Designing a nanobody against NAD(P)H-dependent oxidoreductase subunit E

Target, NAD(P)H-dependent oxidoreductase subunit E from Bacillota: MKIEICVGSSCTMMSAMNILDYFEDWAENMRERAEEAEVEIEEIEVIPIKCRRNCKGAYDASPVVYINGEIIENANNDKILEEIFKVYDFKGLM

Starting nanobody, numbered sequentially along the chain: QVQLVESGGGLVQAGGSLRLSCTASGYISSTIVMAWYRQAPGKERELVAAILSESVTKYADSVKGRFTISRDNTKNTVSLQMDSLKPEDTAVYYCNAVDLGAPNFRKDGFWGQGTQVTVSS

The two are predicted to dock like this:
């Protein structure tokens, strides 16, 4: 699972950095849990990216996150966790 | 800490229905996923259904259209309505709760004791 977090946006950079930090920690905790349970999991990549679009018309869509290429606008931790829940196979670690 | 109490298992004829219930002590939040797993003899434990919210659910392909997960936050209860039961659904069914926001929490105590479901032909 690839979690791409836009950190190049000029209007919500601190919010995007908080999301990046949260999900880097979240992914490491999942790897530790998988190791402890001796369970193989799908790789979790948390990637800071440059904004693919800095201004979409008059909207502030920031922060933007992509999960397996699917966009989440006005992202927060709960919206991202909701999408992770839909797409990720937890292999019983959940 | 979370404690889970399951009920509703039993013996049922193929094509019949059962309703499982699981009550969580004291804690349901927006990031808590409640789930049902099952384990048949000689098989690994598998996810049956999970619910984050009324509109955010996940089902195993083998149960889609037959099973319905729901939750009642006022009673801290998750339910699994099992319709059109097949002999292949025979297993011990376990309730599970996890906080997605803290995946390394609660190494112990996220699982119920299990309830037997037996579907006869």
């Amino acid at each position: 699972m690839k979690i791409e977090i836009c950190v190049g946006s000029s209007c919500t950079m601190m919010s995007a950095m908080n999301i990046l930090d949260y999900f880097e920690d979240w992914a490491e905790n999942m790897r530790e849990r998988a190791e402890e349970a001796e369970v193989e999991i799908e790789e979790i990549e948390v990637i800071p990216i440059k904004c693919r679009r800095n201004c979409k018309g008059a909207y502030d869509a920031s922060p933007v996150v992509y999960i397996n290429g699917e966009i989440i606008e006005n992202a927060n931790n709960d919206k991202i966790l909701e999408e992770i829940f839909k797409v990720y196979d937890f292999k019983g670690l959940m | 800490q979370v404690q889970l109490v399951e009920s509703g298992g039993g013996l049922v004829q193929a094509g019949g229905s059962l309703r499982l219930s699981c009550t969580a002590s004291g804690y349901i939040s927006s990031t808590i996923v409640m789930a049902w797993y099952r384990q048949a003899p000689g098989k690994e434990r598998e996810l049956v259904a999970a619910i984050l919210s009324e509109s955010v659910t996940k089902y195993a392909d083998s149960v889609k259209g037959r099973f319905t997960i729901s939750r009642d936050n006022t009673k801290n209860t998750v339910s699994l309505q099992m319709d059109s039961l097949k002999p292949e659904d025979t297993a011990v069914y376990y309730c599970n709760a996890v906080d997605l926001g803290a995946p390394n929490f609660r190494k112990d105590g996220f699982w119920g004791q299990g309830t037997q479901v037996t579907v006869s032909s």

All structures and binding outcomes here come from a model, and none has been measured.

1. What does V56H do in CDR2? The variant is about as good a predicted binder as the starting design, which remains the incumbent, the best so far. Histidine lies against the same helical target residues as valine, Glu82, Phe85 and Lys86, suggesting room for a polar ring but no reward for it.

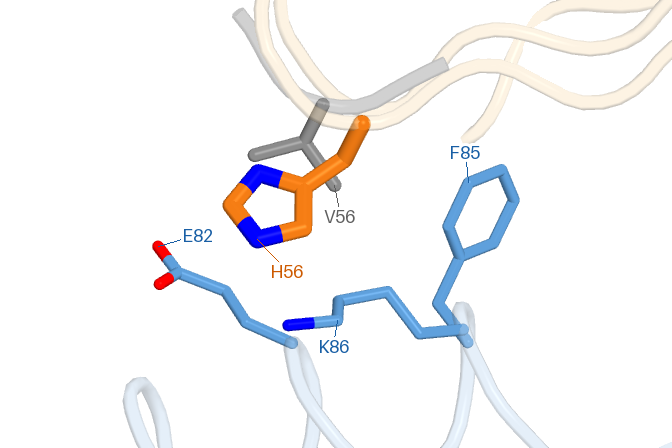
V56H beside target Glu82, Phe85 and Lys86, with the old side chain gray, the new one orange and target residues blue. Each close-up shows one of several predicted models, with close polar atoms joined by dashes; the text goes by what most predictions agree on, which may be fewer bonds.

2. How does I51F, also in CDR2, fare? It gives a poorer predicted binder. Ile51 only grazes target Phe85, and the variant cannot be placed reliably. The larger ring may disturb the nanobody's own packing.

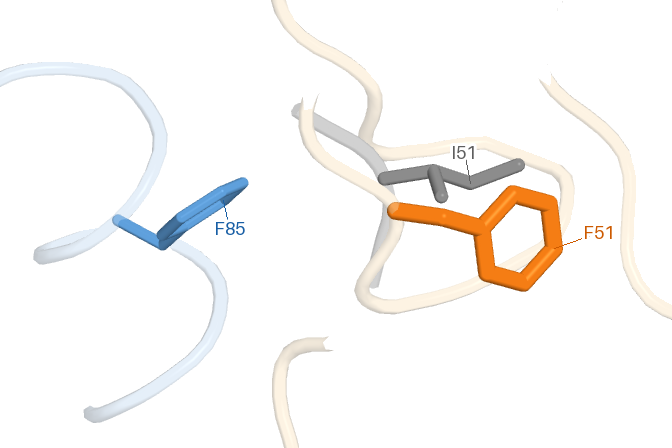
I51F near target Phe85.

3. What follows from the neighbouring swap, A50I? The result is a far poorer predicted binder. Ala50 rests its methyl group against target Phe85. The variant's pose is uncertain, but a bulky, branched side chain plausibly crowds that ring.

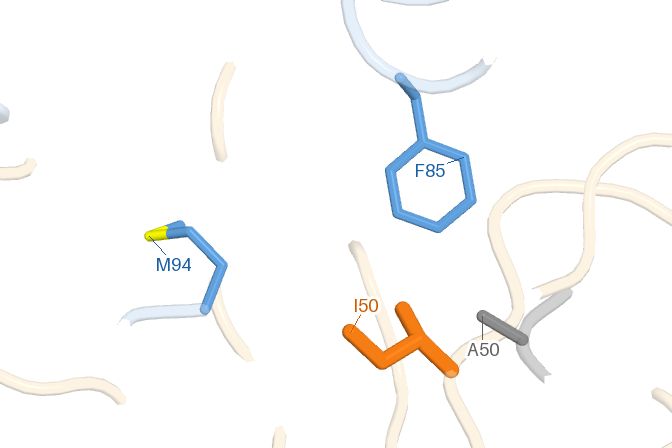
A50I with target Phe85 and Met94.

4. Does N104Y in CDR3 make a difference? Predicted binding is essentially unchanged. Asn104 brushes target Asn29 and Arg33, while tyrosine brushes only Asn29, so the added ring finds little to hold.

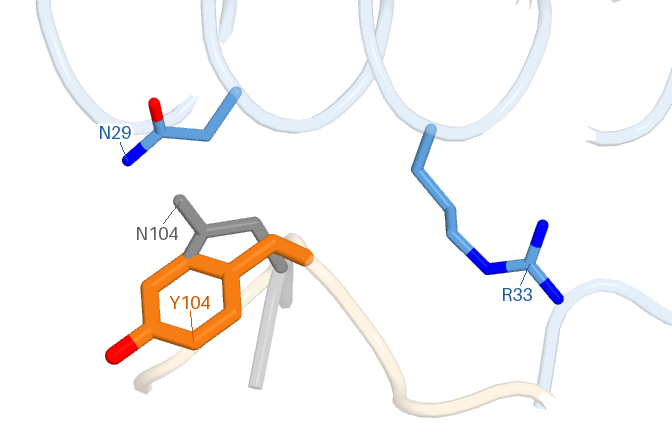
N104Y near target Asn29 and Arg33.

5. What happens when CDR3 takes P103W+K107T+F110V? The design is neither a better nor a poorer predicted binder. Where Pro103 skims target Asn29, tryptophan contacts target Trp26, Met30, Arg33, Phe90 and Met94. Lys107's salt bridge to target Glu36 gives way to a backbone hydrogen bond from Thr107 to target Arg33, and position 110 has no lasting contact either way. Binder Leu100 also loses target Phe85, so gains and losses may cancel.

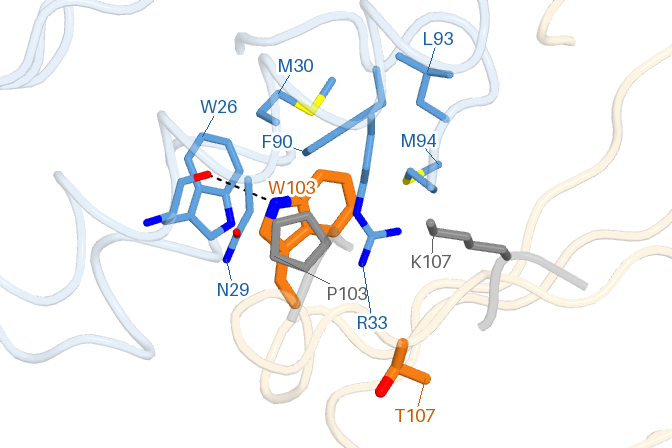
P103W+K107T with target residues including Trp26, Met30, Arg33 and Phe90.

6. What is the effect of G101D in CDR3? Predicted binding stays about level. Glycine's backbone hydrogen bond to target Tyr22 is replaced by a hydrogen bond from aspartate. The pose shifts, with framework Tyr37 trading its bond to the backbone of target Met94 for one to Gly92, apparently an even exchange.

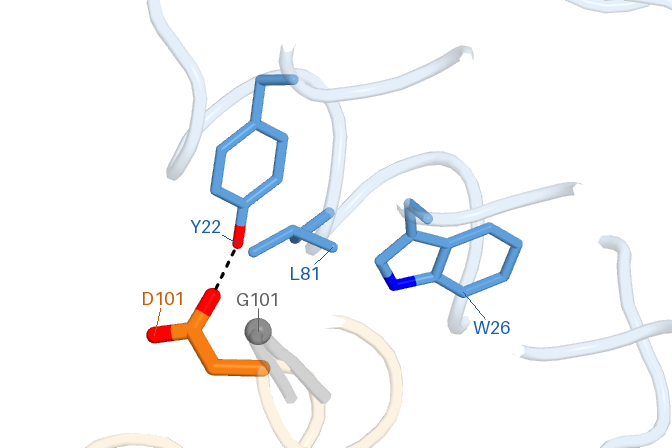
G101D with target Tyr22, Trp26 and Leu81.

7. How does the CDR3 set V98A+G101P+N104D compare? It makes a poorer predicted binder. In the incumbent, Val98 touches target Met94, Gly101 bonds to target Tyr22, and Asn104 is peripheral. Alanine offers less nonpolar surface and proline restricts the backbone, but without a dependable pose or separate tests, the cause stays open.

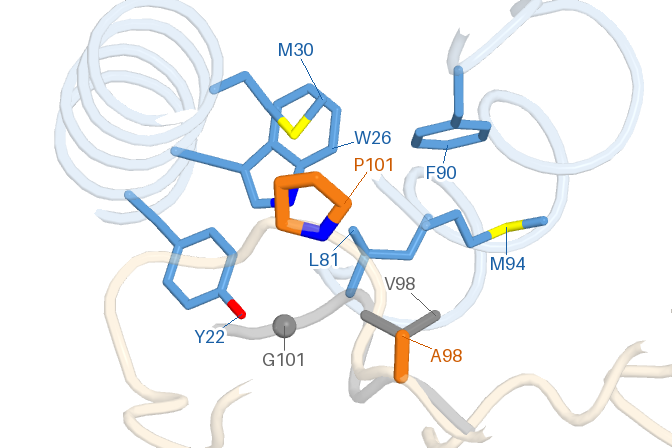
V98A+G101P, overlaid on the earlier pose, with target residues including Tyr22, Trp26 and Met94.

8. What about N96F+L100W+G101F in the same loop? This variant is a poorer predicted binder. The incumbent's Leu100 nestles against target Phe85, Phe90 and Met94, while Asn96 just reaches that methionine and Gly101 bonds to target Tyr22. Three aromatic rings may overfill the space, though the new pose is too uncertain to tell.

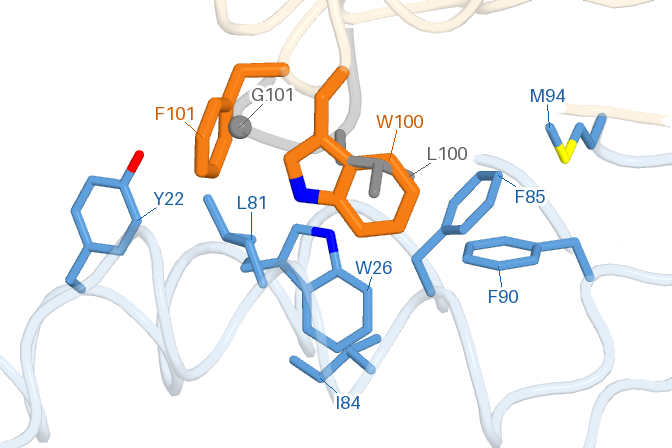
L100W+G101F with target residues including Tyr22, Trp26, Phe85 and Phe90.

9. What comes of I32T in CDR1? It yields a better predicted binder and becomes the incumbent. Neither isoleucine nor threonine stays in touch with the target, so the contacts do not explain the gain. The smaller, polar residue might influence how the loop sits.

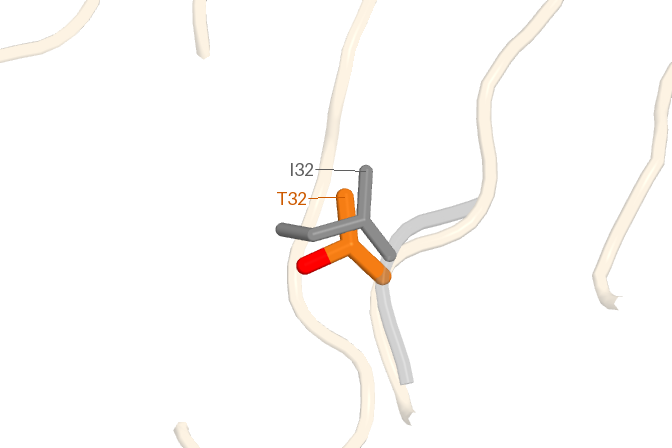
I32T, with no target residue close enough to draw.

10. Where does L100I+A102Y+D108S in CDR3 lead? The design is a far better predicted binder, and all three swaps carry forward. Ala102 has no persistent contact, whereas Tyr102 lies along the target helix at Tyr22, Asp25, Trp26 and Asn29 and makes a backbone hydrogen bond to Tyr22, which binder Gly101 gives up. Ile100 keeps the backbone bond to target Trp26 and contact with Met94, but trades Phe85 and Phe90 for Leu81. Ser108 only grazes target Arg33, and binder Phe105 gains target Phe90. Tyrosine's broad ring and polar tip seem suited to this partly aromatic, partly polar surface, although no swap is tested alone.

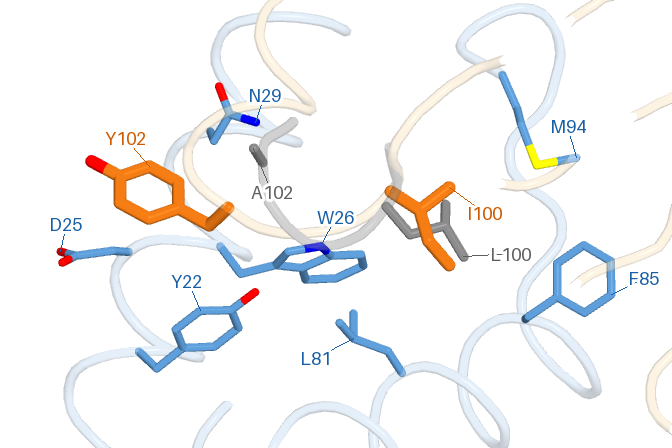
L100I+A102Y with target residues including Tyr22, Asp25, Trp26, Asn29 and Leu81.

11. What does I100F+R106E+K107E do in CDR3? A far poorer predicted binder results. Phe100 reaches more of the target's hydrophobic surface, including Ile84, Phe85 and Phe90, but binder Tyr102 loses its bond to target Tyr22 and its contact with Asp25 and Trp26. The glutamates also lose the light touch that Arg106 and Lys107 have on target Arg33. Either the bulk or the charge reversal could be responsible.

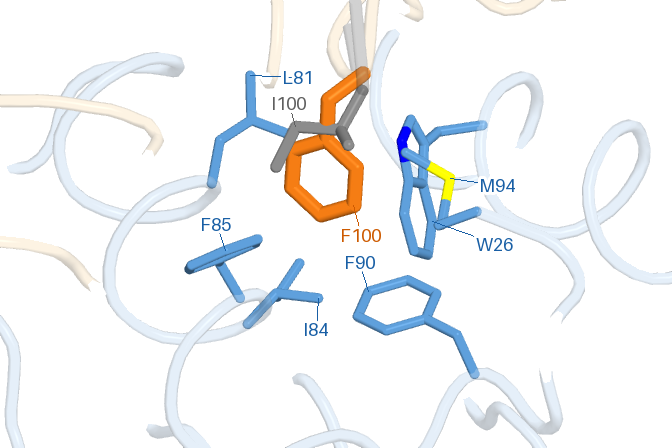
I100F with target Trp26, Leu81, Ile84, Phe85, Phe90 and Met94.

12. How does CDR3 respond to V98T+S108Y+G109I? The variant is a poorer predicted binder. Thr98 retains valine's contact with target Met94, Tyr108 finds no stable partner, and Ile109 skims target Arg33 and Leu93. Binder Arg106 gains a salt bridge to target Glu36, but binder Tyr102 lets go of target Tyr22 and Asp25, which may matter more.

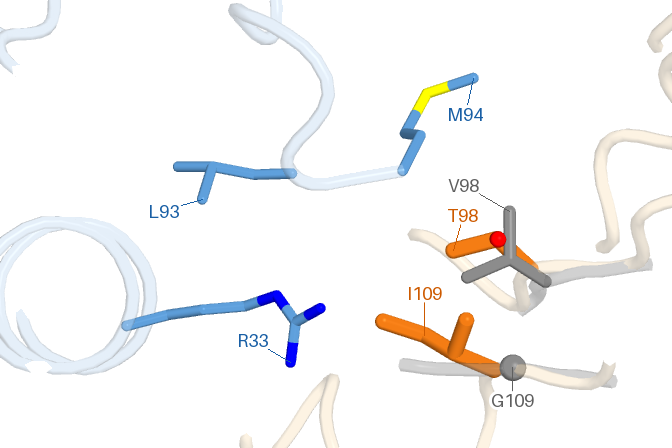
V98T+G109I near target Arg33, Leu93 and Met94.

13. What happens with L52V+V56L+T57S in CDR2? These conservative swaps make a far poorer predicted binder. The shorter Val52 keeps target Phe85 but loses Glu82, while Leu56 and Ser57 keep their predecessors' partners. Binder Thr31, Lys58 and Ile100 lose target Leu81, Lys86 and Met94, respectively. Leucine's reach at 52 may help seat the nanobody, but this round does not isolate it.

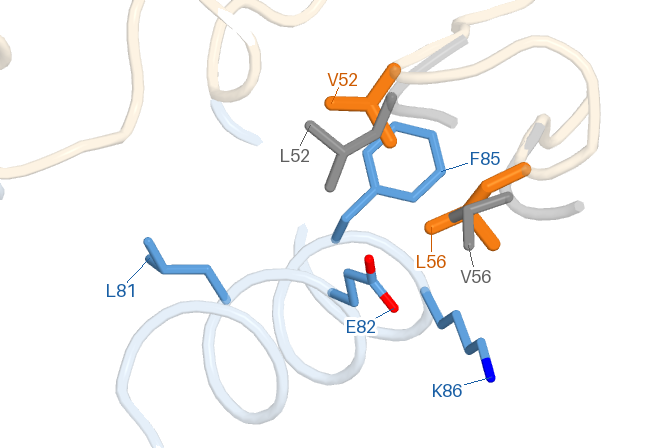
L52V+V56L with target Leu81, Glu82, Phe85 and Lys86.

14. What does F105Y, which adds a hydroxyl in CDR3, change? The design becomes a poorer predicted binder. Phe105 sits against target Met30, Arg33 and Phe90, with backbone hydrogen bonds to Asn29 and Arg33. Tyr105 holds none of these, and the pose shifts. The largely nonpolar site probably accommodates a hydroxyl badly.

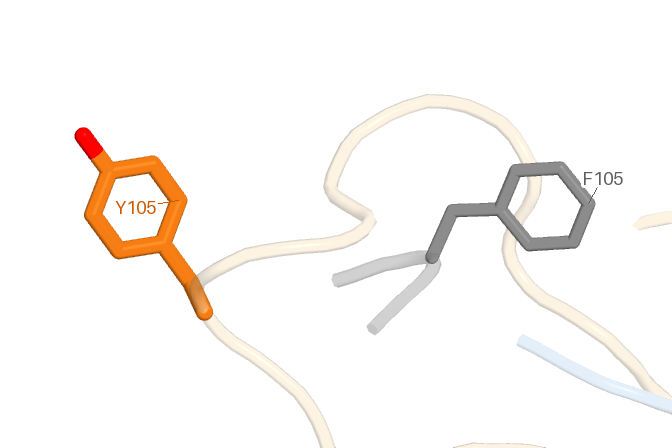
F105Y, with the old binder overlaid on the new pose and no target residue close enough to draw.

15. How does G101A in CDR3 turn out? It is a comparable predicted binder, and the incumbent stays. Both residues only skim target Tyr22 and Leu81, so a methyl group seems tolerable. Framework Tyr37 gains hydrogen bonds to target Asp89 and the Lys91 backbone, perhaps offsetting contacts lost elsewhere with target Leu81 and Lys86.

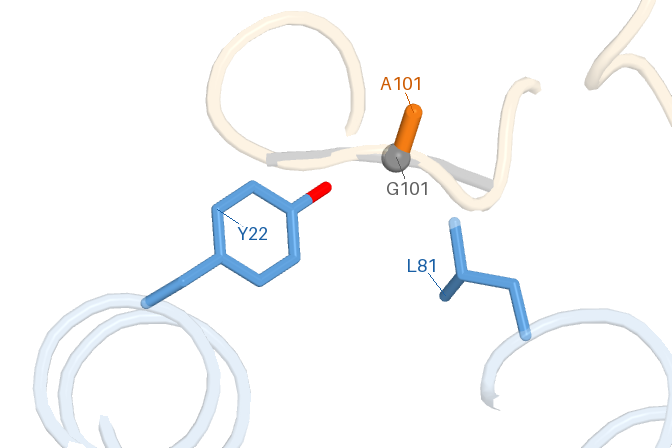
G101A near target Tyr22 and Leu81.

16. What is the result of S30V in CDR1? It produces a poorer predicted binder. Serine and valine both make only glancing contact with target Asp78, but valine lacks a hydroxyl to offer that acid. Binder Tyr102 also loses target Tyr22 and Asp25, a change in another loop that the local contacts do not explain.

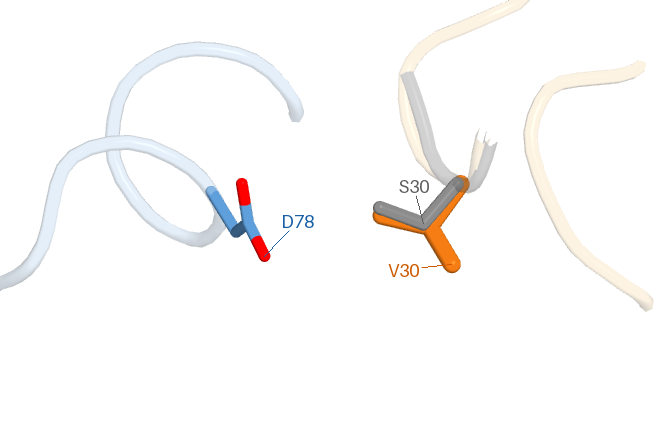
S30V beside target Asp78.

17. What about L52H+K58H+F105Y, spanning CDR2 and CDR3? Together they give a far poorer predicted binder, with no trustworthy pose. In the incumbent, Leu52 leans on target Glu82 and Phe85, and Lys58 hydrogen-bonds to the Phe85 backbone. F105Y is unfavorable alone, and the larger drop suggests that at least one histidine adds harm, perhaps by lacking leucine's nonpolar surface or lysine's reach.

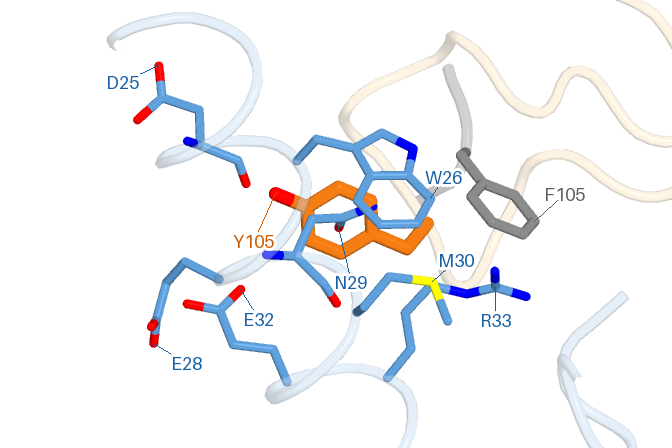
F105Y, overlaid on the earlier pose, with target residues including Trp26, Asn29, Met30 and Arg33.

18. How does N96M at the base of CDR3 fare? It is a better predicted binder and takes over as incumbent. Asn96 scarcely reaches target Met94, whereas Met96 settles against it, even as binder Val98 and Ile100 lose that contact. A flexible, nonpolar side chain appears to suit this terminal methionine.

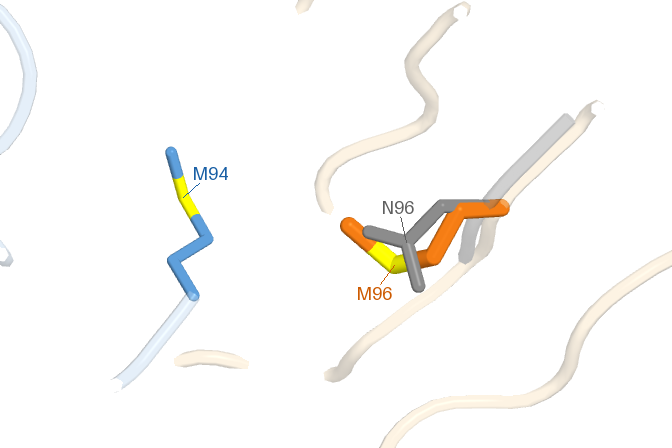
N96M beside target Met94.

The best design overall carries I32T+N96M+L100I+A102Y+D108S. It is a far better predicted binder than the start, and its interface is modelled with confidence.

Final nanobody: QVQLVESGGGLVQAGGSLRLSCTASGYISSTTVMAWYRQAPGKERELVAAILSESVTKYADSVKGRFTISRDNTKNTVSLQMDSLKPEDTAVYYCMAVDIGYPNFRKSGFWGQGTQVTVSS

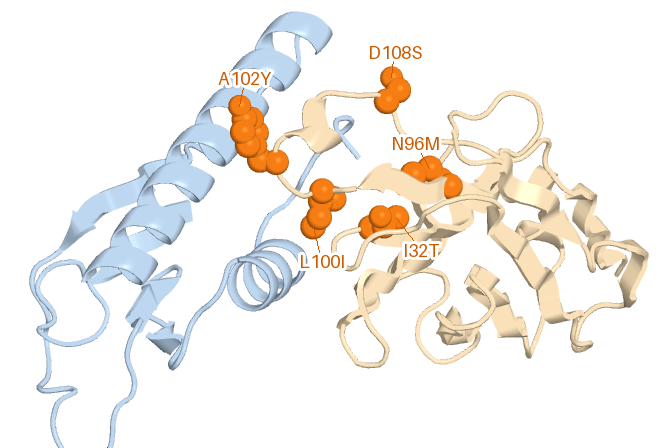
The final complex, with the target pale blue, the binder pale orange and side chains that differ from the start as orange spheres.

The predictions favor a binder that closely surrounds target Phe85. That means a small Ala50, aliphatic Val33 and Leu52, and a long Lys58 that bonds to the target backbone at Phe85 and Tyr88. Binder position 56 accepts valine or histidine. At target Met94 they favor nonpolar Met96, alongside framework Tyr37 and its hydrogen bond to the target backbone. In CDR1, Ser30 bonds to target Asp78 in the final model, Thr31 touches target Leu81, and Thr32 helps for reasons the contacts do not show.

Along the target helix from Tyr22 to Arg33, the favored CDR3 presents aromatic Tyr102 and Phe105, with Ile100 bonding through its backbone to target Trp26. Several poorer predicted binders loosen Tyr102's hold, so its placement appears worth protecting. The predictions argue against added bulk at binder positions 50 and 51, valine at 30 and a hydroxyl on the ring at 105. Less certainly, since these swaps come in combinations, they also disfavor replacing Leu52 or putting a large aromatic at 100, even when it touches more of the target.